# Side-chain replacements in a minibinder against CusR

The target was CusR, the copper resistance response regulator of the OmpR family, represented by this sequence: MKILVVEDEQKLGGFICAGLVQAGHVCDHLTDGAKGLEAAMVNTYDLILLDLMLPSMNGFDFLDNLRRFGQETPVIILSALADTETVIKGLDLGAIDYLRKPFELDELLARVRTAQRRTTGQPASKLTFEDLEMDLLSREVSRDGRKIPLSNREFSLLELLVSNANRVVTKARILEKVWDMNFDPGSNVIEVHLYQLRRKIDKDFDVPLIHTVIGSGYMIKAPSK

The starting design was a minibinder of 63 residues: MIYSVILEDSDGFELKLQADSIDELLKYAEEFNKEYSKSKDENLRELAKKAIRQKIEIKKAAQ

Folding the sequences together gives this model.
């Protein structure tokens, strides 16, 4: 996922982003609420991690403005405040979850996985397509019950394709969501990784799932023609 | 117009290079070989050799 972290503490924001990147996400960290809100309006984020206690803008005002501008991006609130009224207010304004500081990185990552499942309409811990199964918690992949070892990058790429099953995913979208590349790569990076993934997923099976759509991008699709 | 070249390994799996011009396609084929001709992955080394052969065939056809 592409995740925006709005957190005024540089060390904490950097720690969060490092953990998210290790888990296969792309992360932007902004320390200013107004700039964070602008970024959320200009860019397409899959999730926002929002501190309520921002120096330039109250986190509740951030969330209220985000929804007023028609952005429905999922929001997890990070806050030292844990009283029931504060939690209810955040959820009533449209946050999908609330995480109390201090937190362990594993706890944050678990809530990010939960948010990811809710926003995509996926089953709780698993993503399936045909005989392909991805366990989003363990990050294990199997096809027809046979385990397929994937790298973190390959897992994220497959997850993007399966989350958009039967729809073309452009090369630009893949670079943005999987590699966080904001400049012209000038390379064959996507082609090589898709080739390697396809070999792993389709090698021992009669039904190929991963397809190139010339001039457009890539798609996971079952043959039905 | 999209120009493409297909690199196929010995198991029949394909890697497709695509470009809006023949010059870009030749550039991508050359970059592919430069990056993967000494790869630890034997299949990528095989495809790198095929990329250079396809570049040569494309240049001949353009003359």
């Amino acid at each position: 996922m592409k995740i925006l972290v709005v957190e005024d503490e540089q060390k904490l924001g950097g720690f969060i982003c490092a953990g998210l990147v290790q888990a296969g996400h792309v992360c932007d960290h902004l320390t200013d609420g107004a700039k964070g809100l602008e970024a959320a309006m200009v860019n397409t984020y899959d999730l926002i991690l929002l501190d309520l206690m921002l120096p330039s803008m109250n986190g509740f005002d951030f969330l209220d403005n985000l929804r007023r501008f028609g952005q429905e991006t999922p929001v997890i609130i990070l806050s030292a405040l844990a009283d029931t009224e504060t939690v209810i207010k955040g959820l009533d304004l449209g946050a999908i979850d609330y995480l109390r500081k201090p937190f362990e990185l594993d706890e944050l990552l678990a809530r990010v996985r939960t948010a990811q499942r809710r926003t995509t309409g996926q089953p709780a811990s698993k993503l399936t397509f045909e005989d392909l199964e991805m366990d989003l918690l363990s990050r294990e992949v199997s096809r027809d019950g046979r385990k397929i070892p994937l790298s973190n990058r390959e897992f994220s790429l497959l997850e993007l394709l399966v989350s958009n099953a039967n729809r073309v995913v452009t090369k630009a979208r893949i670079l943005e969501k999987v590699w966080d590349m904001n400049f012209d790569p000038g390379s064959n990076v996507i082609e090589v990784h898709l080739y390697q993934l396809r070999r792993k997923i389709d090698k021992d099976f009669d039904v190929p799932l991963i397809h190139t759509v010339i001039g457009s991008g890539y798609m996971i699709k079952a043959p039905s023609k | 117009m999209i120009y493409s070249v297909i690199l196929e390994d010995s198991d029949g799996f394909e890697l497709k290079l695509q470009a809006d011009s023949i010059d870009e396609l030749l550039k991508y084929a050359e970059e592919f070989n430069k990056e993967y001709s000494k790869s630890k992955d034997e299949n990528l080394r095989e495809l790198a050799k095929k990329a250079i052969r396809q570049k040569i065939e494309i240049k001949k056809a353009a003359q």

The site centred on a helical stretch of the target bearing E191, V192, Y195, Q196, R198, R199 and K203. Target N188 lay in the preceding loop, with K171, T212, I214 and G215 nearby.

In the starting complex, binder D9 and D11 formed salt bridges with target R199. The binder's second strand ran across the site, from F13 near target Y195 to Q18 near target G215. Its first helix placed F32 and Y36 against target V192, and its second placed N43, L44 and L47 against target Y195.

All structures and binding outcomes described here were computed, not measured. Each step was compared with the parent sequence, meaning the best design up to that point.

## Step 1: L17->P/F32->R

The first step examined L17->P/F32->R, and the prediction was a large loss of binding. Binder L17, in the second strand, had only grazed target N188, while F32 in the first helix had rested against target N188 and V192. The variant could not be placed reliably on the target. Proline removes a backbone hydrogen-bond donor from a strand, and arginine puts a charge where a nonpolar ring had been, so either could have been responsible. Neither was kept.

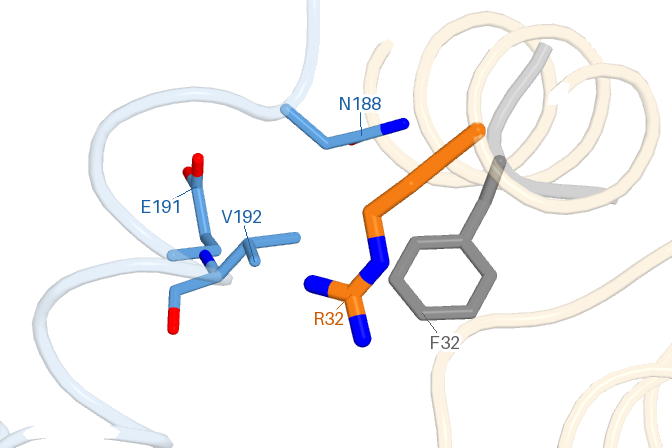
F32->R is overlaid on the parent's pose, with the old side chain gray, the new one orange, and target N188, E191 and V192 blue. Here and below, any dashes link polar atoms that lie close in one sampled model; a bond that most other predictions lack is treated as absent in the text.

## Step 2: L17->Q/N43->W

Taken as a pair, L17->Q/N43->W appeared to disfavor predicted binding strongly. Binder N43, in the second helix, had lain against target Y195, and binder L17 had scarcely reached the target. No dependable arrangement emerged for the new complex. Tryptophan may have been too bulky beside Y195, or glutamine too polar for its place in the strand, but the effects could not be separated. The parent sequence stood.

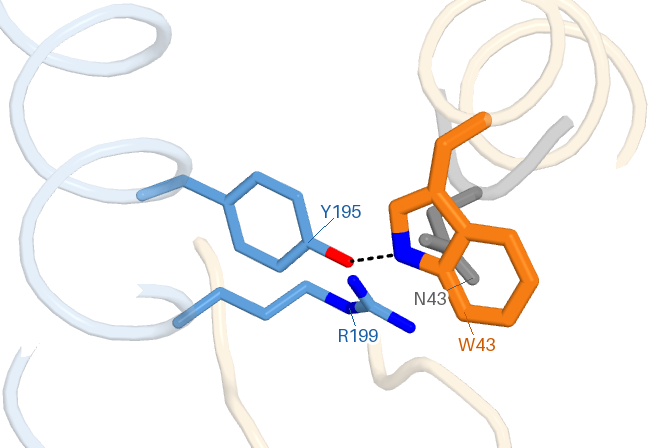
N43->W is shown with target Y195 and R199.

## Step 3: L47->R

The binder bearing L47->R fell far short of the parent sequence in predicted binding and was discarded. Leucine in the second helix had touched the ring of target Y195; with arginine, the binding mode became uncertain. A long, charged side chain was probably a poor fit among the nonpolar residues gathered around that tyrosine.

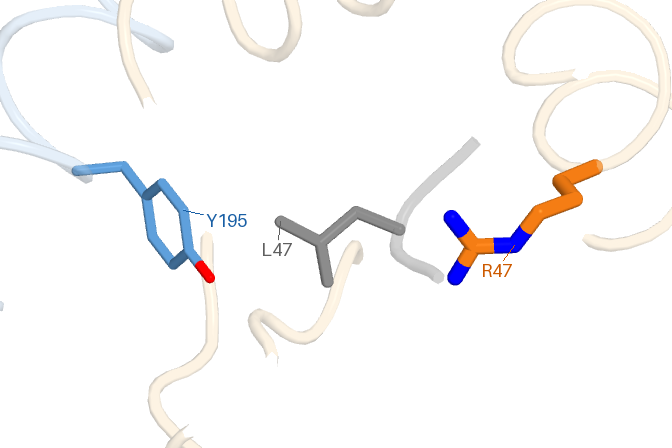
L47->R is overlaid on the parent's pose beside target Y195.

## Step 4: D11->Y

Variant D11->Y was predicted to lower affinity. The aspartate, in a binder loop, had both leaned on target R199 and paired with its charge, whereas tyrosine only brushed it. Elsewhere, binder F13 lost contact with target K203, and binder D41 lost its hydrogen bond to target Q196. The likely cost was the salt bridge, which a neutral ring could not replace. Aspartate was retained.

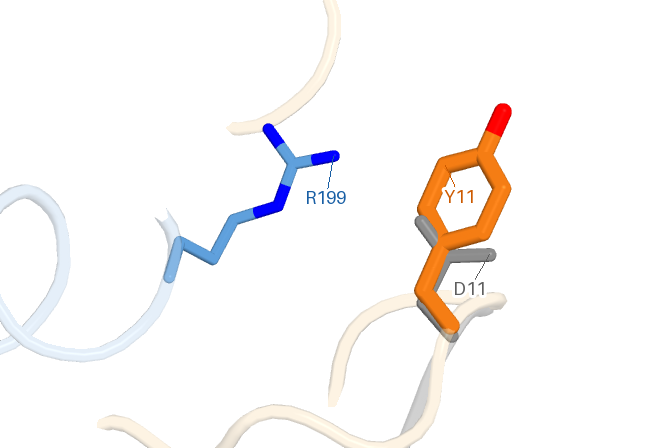
D11->Y is shown with target R199.

## Step 5: F13->Y

Carrying F13->Y, the modelled complex appeared less stable than that of the parent sequence. From the second strand, phenylalanine had reached target Y195, R198, R199, D202 and K203. Tyrosine kept only Y195 and R199. Its hydroxyl adds length and needs water or a hydrogen-bond partner, which may have kept the ring from settling among these side chains. The replacement was dropped.

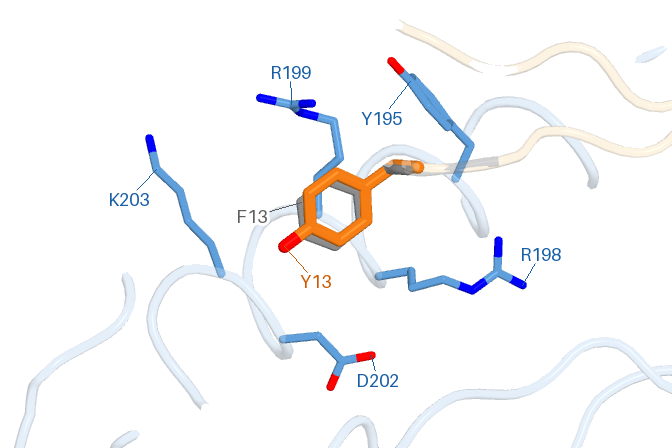
F13->Y is shown with target Y195, R198, R199, D202 and K203.

## Step 6: L17->E

For L17->E, the prediction was sharply reduced binding, and the parent sequence remained in place. The variant had no well-defined position on the target. Leucine's marginal contact with target N188 did not explain so large an effect. Since the variants containing proline and glutamine here had also fared badly, a hydrophobic residue may have been needed to support the binder's own fold. Repulsion from nearby target E191 could have added to the cost of glutamate.

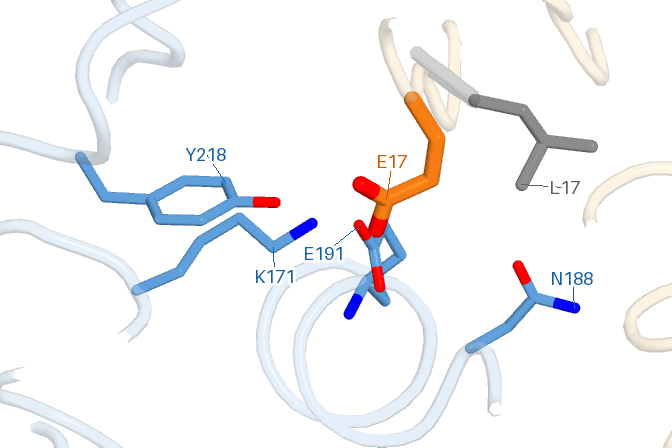
L17->E is overlaid on the parent's pose near target K171, N188, E191 and Y218.

## Step 7: F13->E/Q18->E

Taken together, the second-strand replacements F13->E/Q18->E appeared to disfavor computed binding. Binder E13 touched target R199 and K203 but gave up phenylalanine's contacts with Y195, R198 and D202. Binder E18 kept the hydrogen bond to the backbone of target G215, lost contact with I214 and gained a salt bridge with K171. Binder D11 also shifted its packing from target R199 to K203. Lost nonpolar surface at position 13 was a plausible cause, though this step did not isolate it. Neither replacement was carried forward.

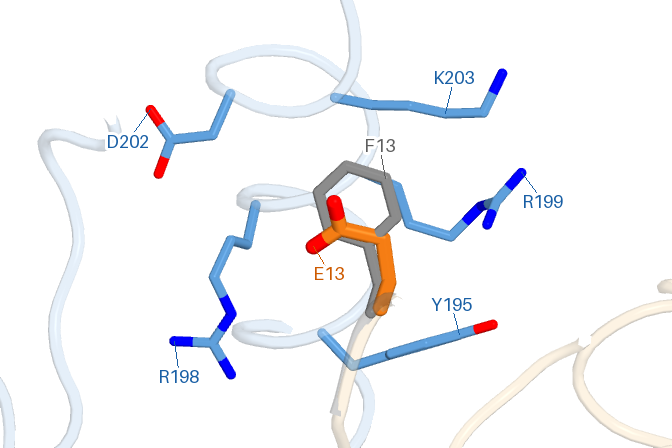
F13->E is shown with target Y195, R198, R199, D202 and K203.

## Step 8: F13->I

The binder bearing F13->I outperformed the parent sequence in predicted binding. Isoleucine preserved the contacts with target Y195, R198, R199 and K203, losing only D202. Binder I2 gained contact with target I214, and binder N43 with target R199. Binder D11 moved its packing from target R199 to K203, and the hydrogen bond from binder D41 to target Q196 disappeared.

Arginine and lysine have hydrocarbon stems that can accommodate a nonpolar neighbour. A compact, branched side chain may have suited that surface while letting the surrounding binder settle more favorably, and isoleucine is also well suited to strands. This variant became the parent sequence.

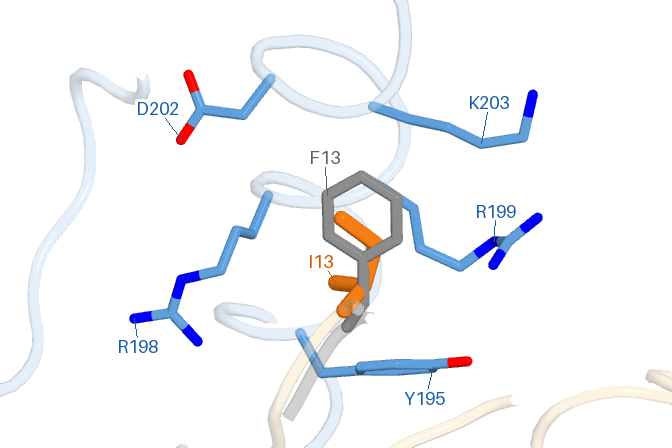
F13->I is shown with target Y195, R198, R199, D202 and K203.

## Step 9: I13->L/F32->Y

Variant I13->L/F32->Y was predicted to lower affinity greatly. Binder I13 had nestled among target Y195, R198, R199 and K203, and binder F32 had met target N188 and V192. No trustworthy contacts could be assigned afterwards. Both changes were chemically modest: leucine moves a branch point, and tyrosine adds a hydroxyl. The result suggested a close requirement for shape or polarity at one or both positions. The pair was rejected.

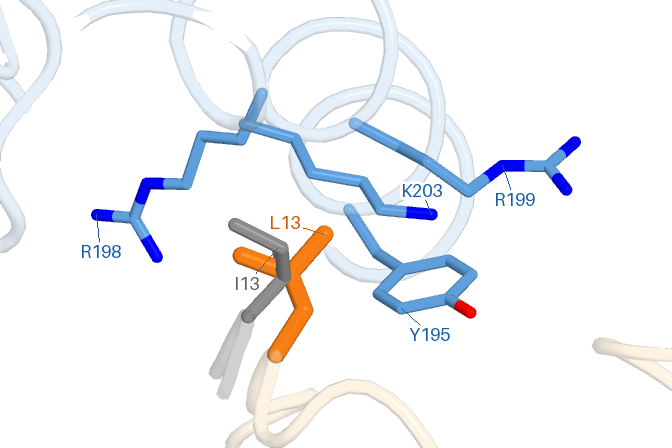
I13->L is shown with target Y195, R198, R199 and K203.

## Step 10: L15->Y/K16->R

Carrying L15->Y/K16->R, the modelled complex appeared far less stable than that of the parent sequence. In the second strand, L15 had fitted against target E191, V192 and Y195, and K16 against target T212 and I214. The variant's placement was unresolved. A larger, more polar ring at position 15 might have crowded the target helix, although a contribution from arginine could not be excluded. Neither was kept.

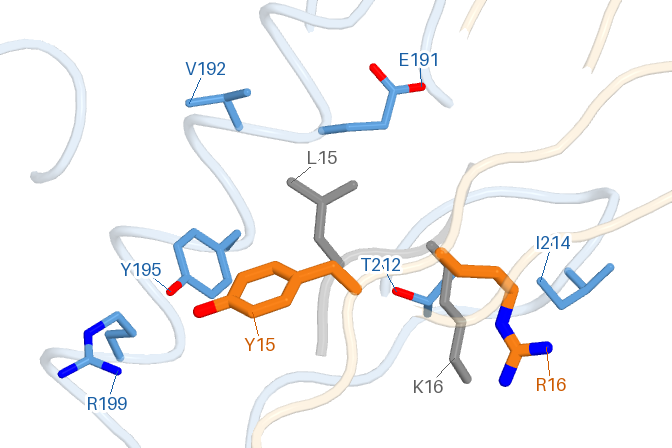
L15->Y/K16->R is overlaid on the parent's pose with target E191, V192, Y195, R199, T212 and I214.

## Step 11: L47->S

When L47->S was examined, the prediction was much weaker binding. Leucine had rested on target Y195, and the serine variant yielded no convincing complex. Small serine and large arginine had now both fared poorly, so excess bulk could not be the common cause. More likely, leucine's hydrophobic surface was needed for the interface, the binder's core or both. Leucine stayed.

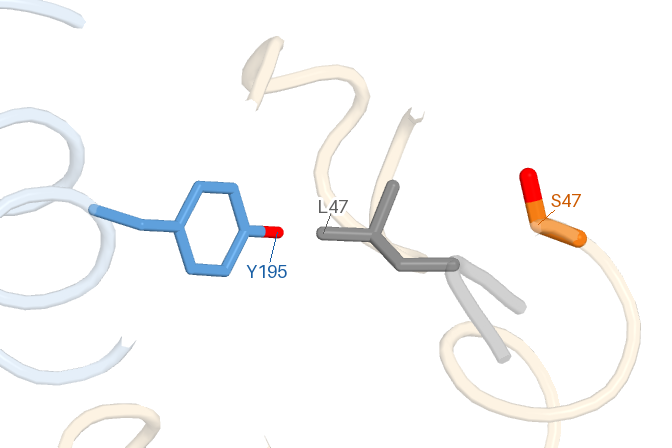
L47->S is overlaid on the parent's pose beside target Y195.

## Step 12: K16->P

Taken on its own, K16->P appeared neutral for predicted binding. Proline maintained lysine's contact with target T212 but lost I214, which binder S4 now touched instead. Proline often disrupts a strand, yet this position apparently accepted its constrained backbone and had little need of a positive charge. With no clear gain, the parent sequence was unchanged.

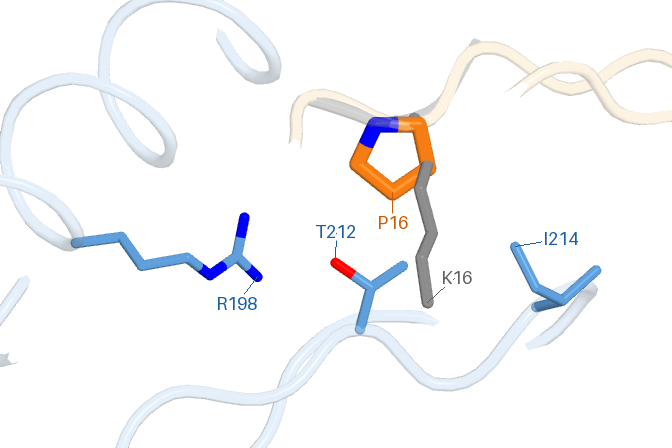
K16->P is shown with target R198, T212 and I214.

## Step 13: K16->P/Y28->K

The binder bearing K16->P/Y28->K was predicted to outperform the parent sequence. Binder P16 again kept target T212 and let go of I214. In the first helix, K28 preserved the backbone hydrogen bond that Y28 had made with target N188 and added a salt bridge with target E191. Binder L17 also came to rest against E191.

Because K16->P alone had been neutral, the gain pointed to Y28->K, at least in the presence of proline. The new charge pair presumably outweighed any repulsion from target K171, which lay close to the new lysine. Both replacements entered the parent sequence.

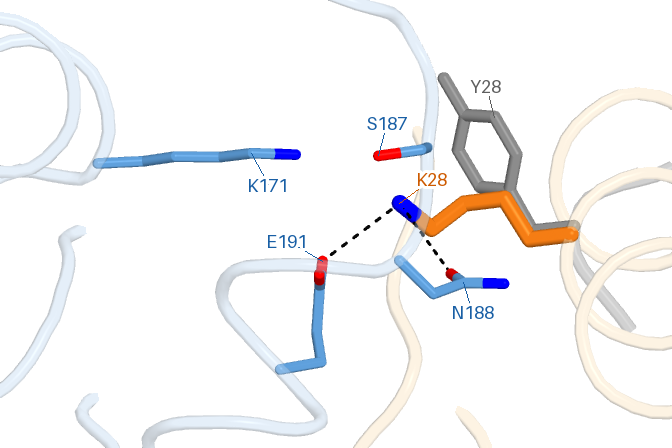
Y28->K is shown with target K171, S187, N188 and E191.

## Step 14: E24->I

Variant E24->I was predicted to leave affinity about the same. Neither glutamate nor isoleucine at this first-helix position made a persistent contact with the target, which probably explained why so marked a chemical change mattered little. It was not adopted.

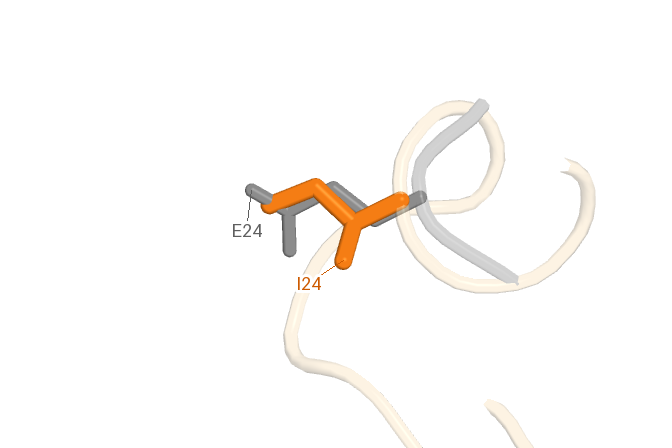
E24->I is shown with no target residue near enough to be drawn.

## Step 15: Q18->E/S37->I

Carrying Q18->E/S37->I, the modelled complex appeared about as stable as that of the parent sequence. Binder E18 retained glutamine's contact with target I214 and its hydrogen bond to the G215 backbone, and added a salt bridge with target K171. Binder position 37, in a loop, had no lasting target contact before or after. The salt bridge may only have repaid the cost of drawing its charges away from water, though offsetting effects of the replacements remained possible. The parent sequence was retained.

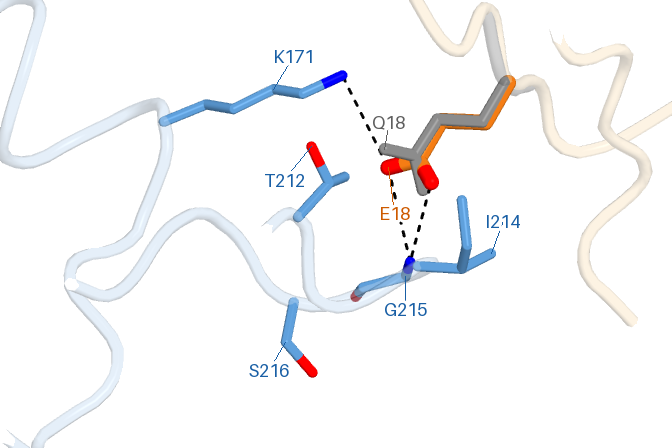
Q18->E is shown with target K171, T212, I214, G215 and S216.

## The final design and the preferences of the site

The best design carried F13->I/K16->P/Y28->K and was predicted to bind far better than the start, with a confidently modelled interface. Its sequence was: MIYSVILEDSDGIELPLQADSIDELLKKAEEFNKEYSKSKDENLRELAKKAIRQKIEIKKAAQ

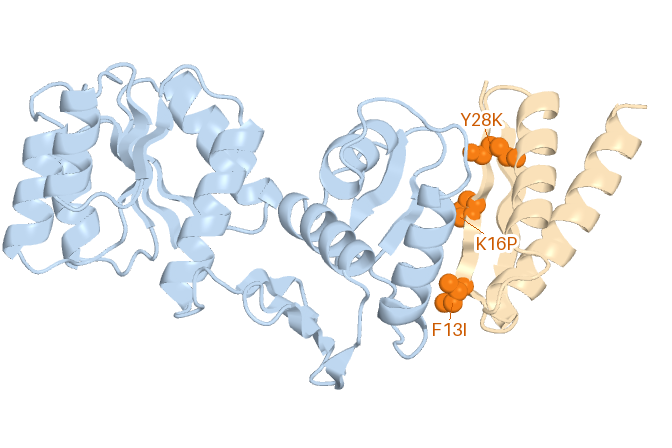
The final complex is shown with the target pale blue, the binder pale orange, and the side chains changed by F13->I/K16->P/Y28->K as orange spheres.

The predictions favored a largely nonpolar surface over target V192 and Y195, supplied by binder I13, L15, F32, Y36, L44 and L47. Isoleucine was the best residue tried at position 13, and leucine at positions 17 and 47. Binder L15 and F32 also seemed worth preserving, although they were changed only in pairs; Y36 and L44 were untested.

Around this centre, the predictions favored complementary charges: acidic binder D11, alongside the untested D9, facing target R199, and lysine at binder position 28 facing target E191. Binder positions 16, 18, 24 and 37 tolerated the replacements tried, and an added salt bridge did not guarantee a gain. The predictions argued against polar or charged residues at binder positions 17 and 47, tyrosine at 11 or 13, and assuming that a conservative replacement in the nonpolar centre would be harmless.